# An antibody Fv against a histidine triad protein

A histidine from the motif that gives the target its name sits on a strand at the binding site, surrounded by loops. The target is a histidine triad (HIT) protein from Enterobacterales, and the binder is an antibody Fv. All structures and binding effects here are computed, and none is measured.

Target sequence: MNNESCVYCHPTDEIVLWQNPLCRAIFIADSPFPGWCRVVWHEHIAELSDLRDDQRNSIMAVVAQVEAQLRQLLTPAKINIASLGTALPHLHWHIIPRYLDDSHFPEPVWSAALRAPTTKTLPENFIELMQERLAITLGA

Starting design: VH: EVQLLESGPGLVKPSQTLSLTCTVSGGSIETWIYLYSWIRQHPGKGLEWIGYIFERTSTVYNPSLKSRVAMSVDTSKNQFSLTLSSVTAADTAVYYCARISEFDVSDVIWGQGTLVTVSS VL: DIQMTQSPSSLSASVGDRVTIACRASQSVSSYLNWYQQKPGKAPKLLIYAASNLQSGVPSRFSGSGSGTDFTLTISSVRPEDFATYFCQQYGYSPRTFGQGTKVDIK

A model of the two together, with the target as the first chain:
Amino acid sequence: MNNESCVYCHPTDEIVLWQNPLCRAIFIADSPFPGWCRVVWHEHIAELSDLRDDQRNSIMAVVAQVEAQLRQLLTPAKINIASLGTALPHLHWHIIPRYLDDSHFPEPVWSAALRAPTTKTLPENFIELMQERLAITLGA
Amino acid sequence: EVQLLESGPGLVKPSQTLSLTCTVSGGSIETWIYLYSWIRQHPGKGLEWIGYIFERTSTVYNPSLKSRVAMSVDTSKNQFSLTLSSVTAADTAVYYCARISEFDVSDVIWGQGTLVTVSS
Amino acid sequence: DIQMTQSPSSLSASVGDRVTIACRASQSVSSYLNWYQQKPGKAPKLLIYAASNLQSGVPSRFSGSGSGTDFTLTISSVRPEDFATYFCQQYGYSPRTFGQGTKVDIK
């Protein structure tokens, strides 16, 4: 099931960290939250419970591994993991490292900013590091 | 309070390129949250979704227009833009820009609209 | 593309009448459907999102129902400010598509 004009069905400029035939992990470079990633199901399926058990287990293993690698590389105060979007009915997970000094802590990233963006920076070669680490832990 | 305002020429000749800009005021462009969208309304007809831009450079276009449309964001000017090439009289419409939250479908803001007439 | 068909295309009503507008999708859009109101010279205004949820600031005389392919907007007792054109719009699939509109005129 493919939806011609869905951003997740027809990506034009994603930074792909890892993928298999079912789903992909992508990096969101253009946000004030360093390390924000998403795990996106390839097909246009709206809800997690629309997946078979093996498919659901597969995407959640990817989500967990992305989160684990972000924790190891970035040492955030917390990782937010959410499938909360209501305007794009295509299954995707946000994986958002949170810092005590980020612009919104402890509020959700879609609320009003409380302060200036975090001073946290990503390691040099962050994209390549994530790609390598996910290939090792999830398979190439 | 965030507001959106369309600007551009009201009259475009056939075969030329239509260019429109939407200026965001009362807030910043936040492409990691919002779909920055264009919609048009033909005289005496319904609304037609043109497309949106997300995460600054990721674009999704209505297939009926895809070969002729391009969108972009200029965060330094707090603007996003639409171009539509090779226009004909069928492209005469009121053009609206809009902002829709990826997280909350009820969080939608429309511009006031601008009429573009394609005529010799 | 998912075709959204509204009925009727237009109707006349007196103040106080119950108004019902139907919207049918060419395939299921689950509950991913919005209703908009548009007055002449103005941008559309969101009334109902996700088929049945009333937008903040919209009077409770407006309601939405349905799922799948068949949806209804109801105005329980129409008021003078409700004379407008109403559009349904699906966002379950891209391109996002609108119904052709239903014009509600004063009788």

H: and L: mark the binder's heavy and light chains, and unprefixed residues belong to the target. Numbering is sequential along each chain. Each variant is compared with the parent, the best design up to that point.

## The histidine site and CDR-L3

The first variant is H:Glu102→His + H:Val105→Gln + L:Tyr91→Glu. In CDR-H3, H:Glu102 hydrogen-bonds to His92 and His94 and contacts Thr86 and Leu88, while H:Val105 rests against Thr86 and Ala87. L:Tyr91, in CDR-L3, covers Ala87 and Pro89. The set is predicted to underperform the parent by a wide margin and is dropped. No reliable bound arrangement emerges. Removing a carboxylate from the histidines and placing a charge against nonpolar residues are both plausible causes.

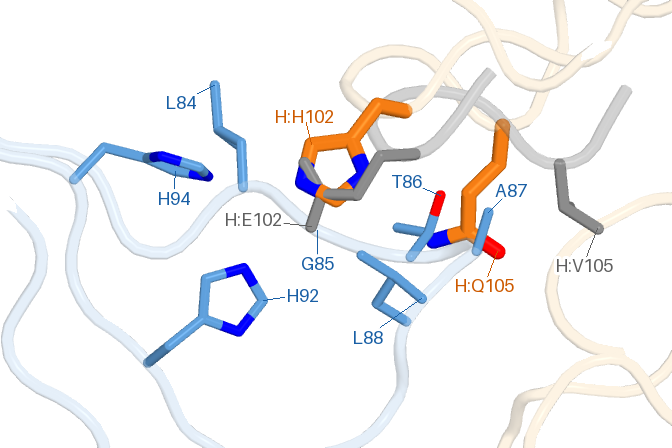
H:Glu102→His and H:Val105→Gln near Thr86, His92 and His94, with old side chains gray, new ones orange and target residues blue. In every panel, a dashed line is a polar contact in that particular model; only those that persist from model to model count as bonds in the text.

L:Ser94→His replaces a CDR-L3 residue that touches Ser5 and hydrogen-bonds to Asn3 and the Ser5 backbone. The prediction is an improvement, and this variant becomes the parent. The histidine still lies against Ser5 but makes neither bond. Elsewhere, H:Thr57 gains a bond to Thr12 and L:Tyr91 leaves Ala87. These contacts do not clearly explain the gain.

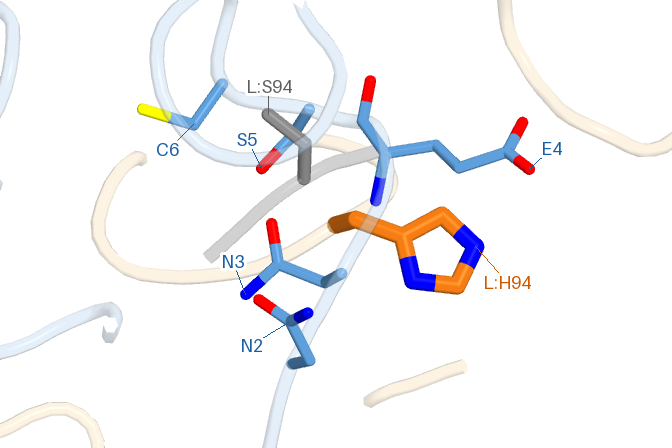
L:Ser94→His beside Asn3, Ser5 and Cys6.

## The Trp36 pocket and CDR-H2

In H:Arg56→His + H:Ser58→Ala + H:Phe103→Trp, the CDR-H2 arginine forms a salt bridge with Asp30, and the serine bonds to the Thr12 backbone. H:Phe103, in CDR-H3, sits among Trp36, Leu84, His94 and Trp110. The computed call is worse, so the parent stays. The tryptophan keeps those neighbors and reaches Val109, but H:His56 and H:Ala58 only graze the target. The lost polar contacts may outweigh the added packing, or the larger ring may fit poorly.

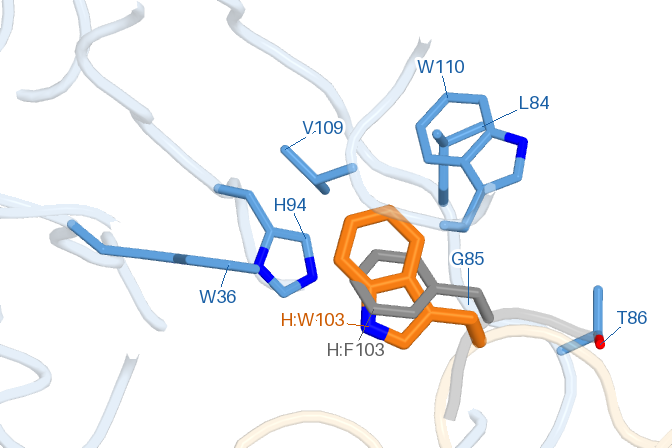
H:Phe103→Trp among Trp36, Leu84, His94, Val109 and Trp110.

H:Phe103→Arg changes only the residue in that pocket, whose backbone also bonds to Thr86. For this binder, the replacement is predicted to hinder binding severely, and it is discarded. The model finds no convincing complex. A largely aromatic, nonpolar pocket probably cannot repay the cost of stripping water from a charged group.

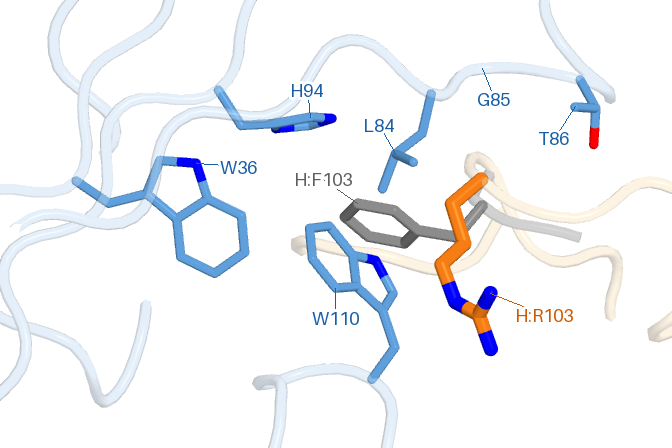
H:Phe103→Arg near Trp36, Leu84, His94 and Trp110.

H:Thr31→Pro + H:Ser58→Gln + L:Arg96→Trp replaces residues that hydrogen-bond, respectively, to Asp30 from CDR-H1, the Thr12 backbone from CDR-H2 and the Ala87 backbone from CDR-L3. The set is predicted to outperform the parent and is carried forward. H:Gln58 contacts Val7 and bonds to both Thr12 and Asp13. The proline has no lasting contact, the tryptophan merely brushes Ala87 and Leu88, and H:Glu102 loses backbone bonds to Thr86 and Ala87. Glutamine's longer polar reach is a plausible source of the gain, though it is not tested alone.

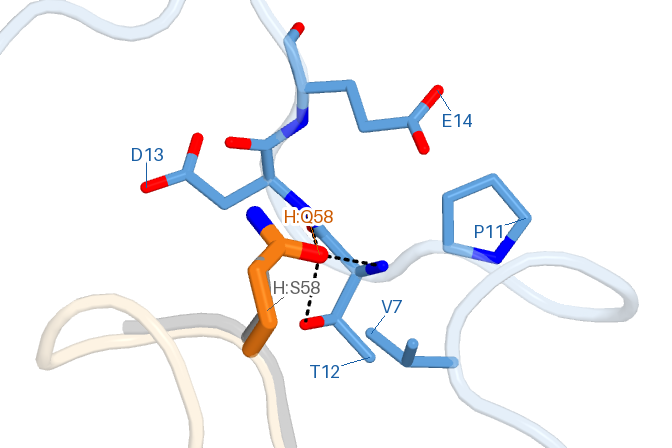
H:Ser58→Gln beside Val7, Thr12 and Asp13.

The next variant is H:Tyr52→Val + H:Glu55→Tyr + L:Trp96→Phe. In CDR-H2, H:Tyr52 bonds to the Val7 backbone and meets Leu88, while H:Glu55 lies against Ile28 and pairs with Arg38. L:Trp96 has only slight contact with Ala87 and Leu88. A large impairment is predicted, and the parent stands. No dependable binding mode appears. Tyrosine cannot supply the countercharge for Arg38, and valine may fall short of Leu88, but the effects cannot be separated.

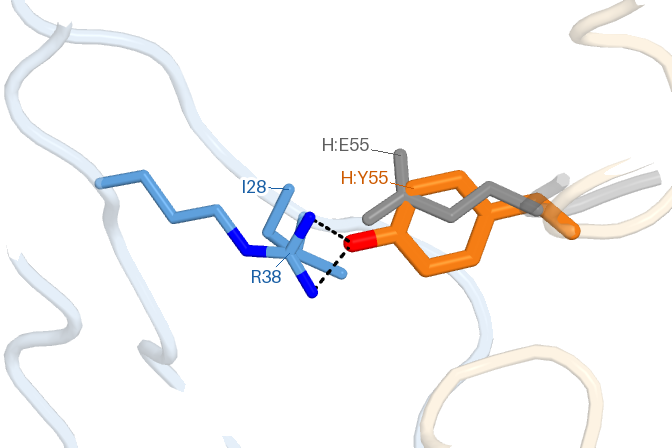
H:Glu55→Tyr near Ile28 and Arg38.

## Around Thr86 and Pro89

H:Arg56→Lys + L:Tyr32→Lys + L:Gly92→Ala alters the partner of Asp30 and both CDR-L1 and CDR-L3. L:Tyr32 covers Ala46 and Pro89 and hydrogen-bonds to Glu47, and the L:Gly92 backbone bonds to His44. The modelled verdict is worse, and the set is dropped. H:Lys56 preserves the salt bridge, but L:Lys32 retains only Pro89, and L:Ala92 loses the His44 bond. The light-chain losses are the likelier cause. Notably, a lysine near Glu47 does not automatically pair with it.

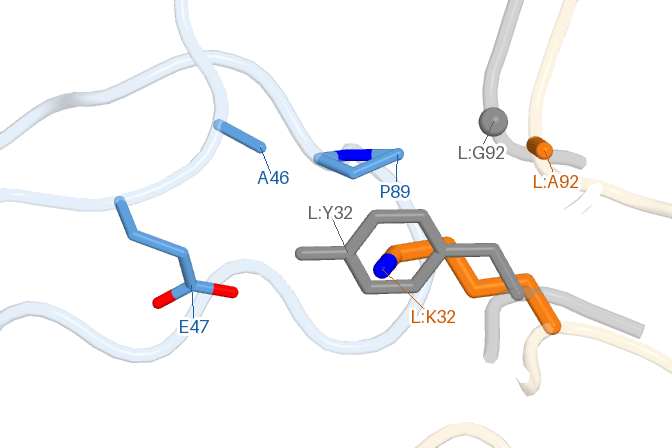
L:Tyr32→Lys and L:Gly92→Ala near Ala46, Glu47 and Pro89.

H:Val105→Ile enlarges a side chain that rests against Thr86 and Ala87, with its backbone bonded to Thr86. The replacement is predicted to be binding-neutral, so valine stays. Isoleucine makes the same contacts, suggesting that its extra carbon is tolerated but finds nothing useful to cover.

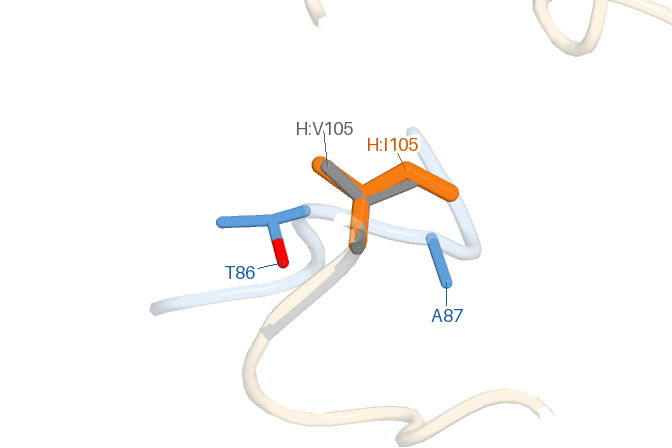
H:Val105→Ile beside Thr86 and Ala87.

## The target's N-terminal loop and the interface rim

In H:Ile33→Met + H:Val60→Ser, the CDR-H1 isoleucine scarcely reaches Val109 and Trp110, and the CDR-H2 valine lies along Ser5, Cys6 and Val7. This pair is predicted to outperform the parent and takes its place. H:Met33 settles against Trp110, H:Ser60 bonds to the Ser5 backbone, and L:His94 now touches and hydrogen-bonds to Asn3. The flexible methionine and the small polar serine could each contribute.

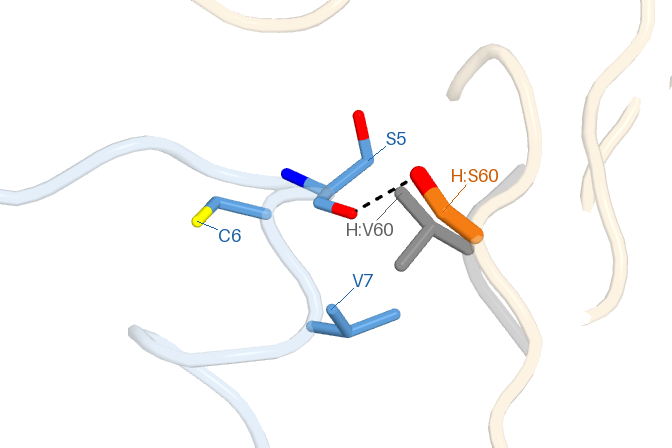
H:Val60→Ser beside Ser5, Cys6 and Val7.

L:Tyr32→Thr changes only the residue that spans Ala46, Glu47 and Pro89. An impairment is predicted, and tyrosine stays. Threonine touches Pro89 alone, as lysine does. It has a hydroxyl, but apparently lacks the length to deliver it to Glu47 and the breadth to cover Ala46.

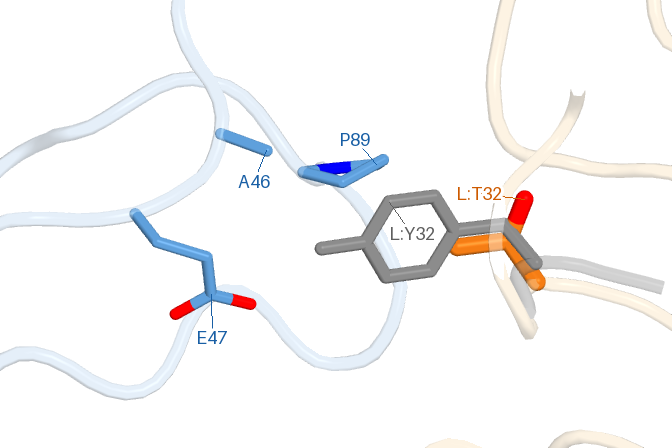
L:Tyr32→Thr near Ala46, Glu47 and Pro89.

L:His94→Ile replaces a residue that now contacts Asn3, Ser5 and Cys6 and bonds to Asn3 through both backbone and side chain. The computed call is worse, and histidine is retained. Isoleucine keeps the packing and backbone bond but cannot make the side-chain bond, and L:Tyr93 loses Asn3. Since histidine also beats serine, this spot may favor a side chain that is both sizable and polar.

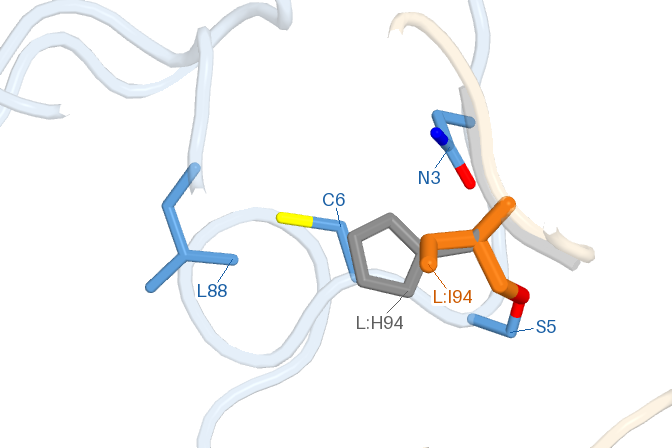
L:His94→Ile beside Asn3, Ser5 and Cys6.

H:Arg56→Ser shortens the side chain that lies against Asp30 and forms a salt bridge with it. For this binder, the replacement is predicted to be neutral, and arginine stays. Serine hydrogen-bonds to Asp30, and H:Pro31 now touches that residue too. The salt bridge thus seems replaceable, perhaps because water weakens it. L:His94 also loses its side-chain bond to Asn3 without evident cost, so that bond alone may not explain the preference for histidine.

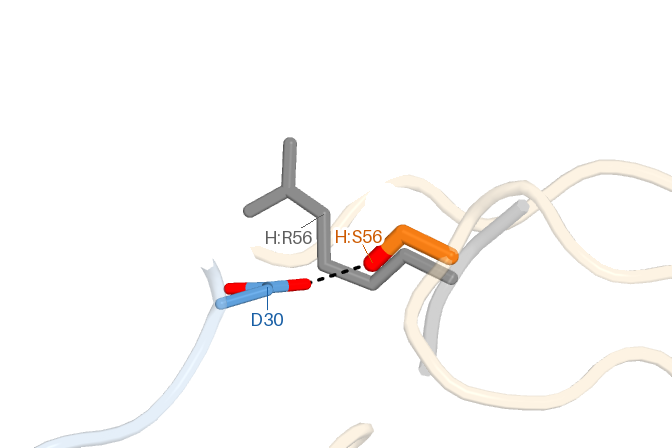
H:Arg56→Ser beside Asp30.

H:Ser60→Ile replaces the serine bonded to the Ser5 backbone. It is predicted to underperform the parent and is not kept. Isoleucine contacts Cys6 and Val7, but the Ser5 bond disappears, as do the contacts of L:His94 with Asn3. A branched nonpolar residue may displace this loop, which fits the earlier gain when valine is replaced.

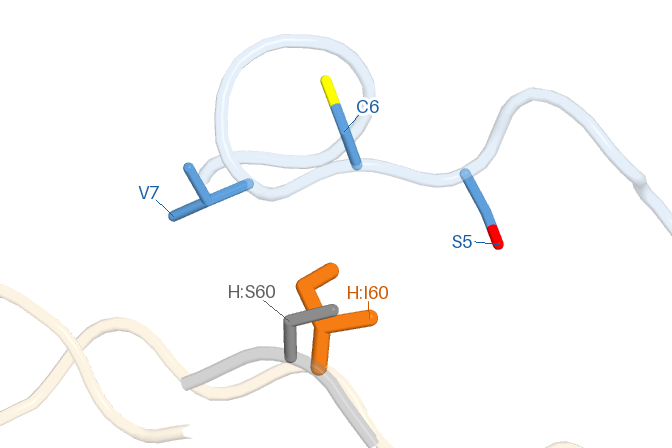
H:Ser60→Ile beside Ser5, Cys6 and Val7.

## Around Leu88 and His44

In H:Tyr52→Trp + H:Arg56→Asn, the tyrosine lies against Val7 and Leu88, and the arginine pairs with Asp30. The prediction is a large impairment, so the parent stands. Tryptophan touches the same residues, asparagine hydrogen-bonds to Asp30, and L:Tyr91 shifts from Ala87 to Thr86. The contacts do not account for so large a loss. Because serine is tolerated at H:56, the bulkier ring at H:52 is the likelier cause.

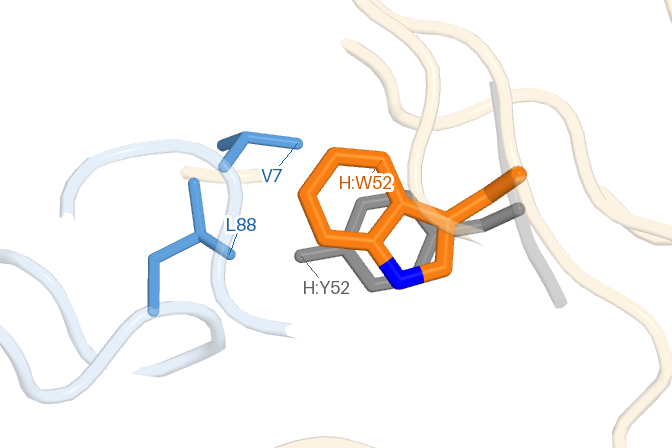
H:Tyr52→Trp beside Val7 and Leu88.

H:Val105→Ser + L:Tyr32→Ile + L:Gly92→Leu replaces the valine against Thr86 and Ala87, the tyrosine spanning Ala46, Glu47 and Pro89, and the glycine bonded to His44. The modelled verdict is worse, and the set is dropped. H:Ser105 only skims Thr86, and L:Ile32 keeps just Pro89. L:Leu92 preserves the His44 bond and adds contact with Pro89. The losses at H:105 and L:32 probably dominate.

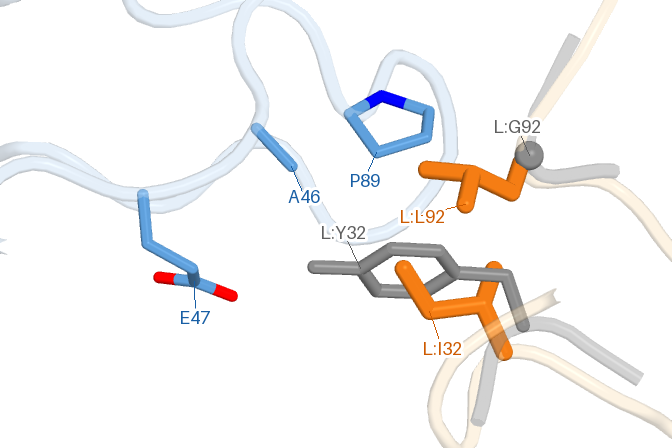
L:Gly92→Leu and L:Tyr32→Ile near Ala46, Glu47 and Pro89.

L:Gly92→Leu by itself replaces the glycine whose backbone bonds to His44. It is predicted to help binding and is carried forward. Leucine keeps that bond and lies against Pro89, apparently reaching nonpolar surface that alanine only grazes. This supports attributing the preceding loss to the other replacements.

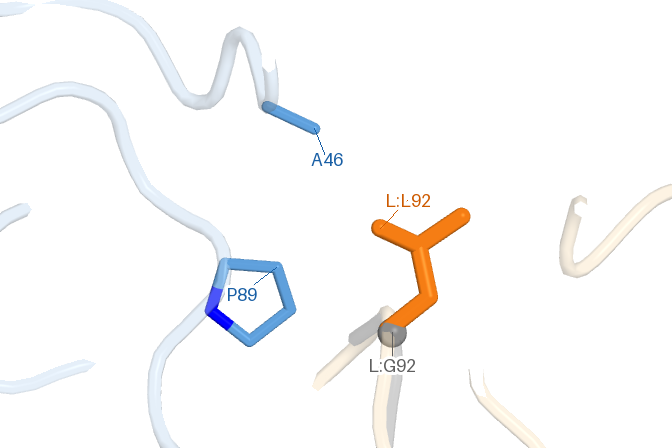
L:Gly92→Leu near Ala46 and Pro89.

## What the target wants

The best design carries H:Thr31→Pro + H:Ile33→Met + H:Ser58→Gln + H:Val60→Ser + L:Gly92→Leu + L:Ser94→His + L:Arg96→Trp. It is predicted to bind far better than the starting design, with a confidently modelled interface.

Final design: VH: EVQLLESGPGLVKPSQTLSLTCTVSGGSIEPWMYLYSWIRQHPGKGLEWIGYIFERTQTSYNPSLKSRVAMSVDTSKNQFSLTLSSVTAADTAVYYCARISEFDVSDVIWGQGTLVTVSS VL: DIQMTQSPSSLSASVGDRVTIACRASQSVSSYLNWYQQKPGKAPKLLIYAASNLQSGVPSRFSGSGSGTDFTLTISSVRPEDFATYFCQQYLYHPWTFGQGTKVDIK

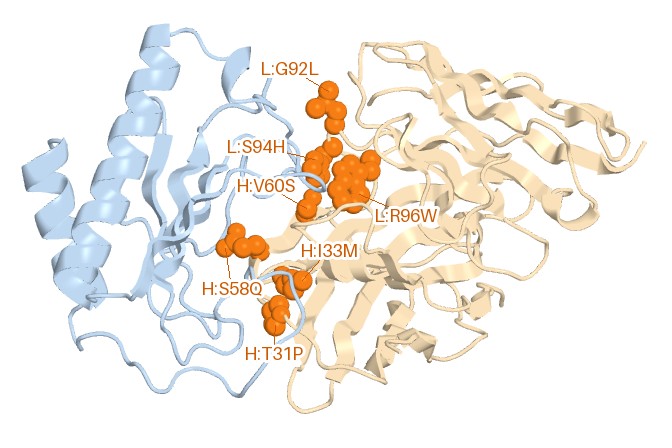
The final complex, with the target pale blue, the binder pale orange and side chains that differ from the start as orange spheres.

The predictions favor a phenylalanine at H:103 in the Trp36 pocket and valine or isoleucine at H:105 against Thr86 and Ala87. Around Pro89, they favor tyrosine at L:32, which also reaches Glu47, and leucine at L:92. Along the N-terminal loop, they favor polar residues, with histidine at L:94 and serine at H:60.

Other preferences rest on combined replacements and are less certain. These are glutamate at H:102 facing His92 and His94, glutamate at H:55 facing Arg38, tyrosine at H:52 and L:91, glutamine at H:58 and methionine at H:33. At H:56, arginine and serine serve about equally.

The predictions argue against arginine in the aromatic pocket, shorter side chains at L:32, isoleucine at H:60 or L:94 and, more tentatively, resizing H:Tyr52.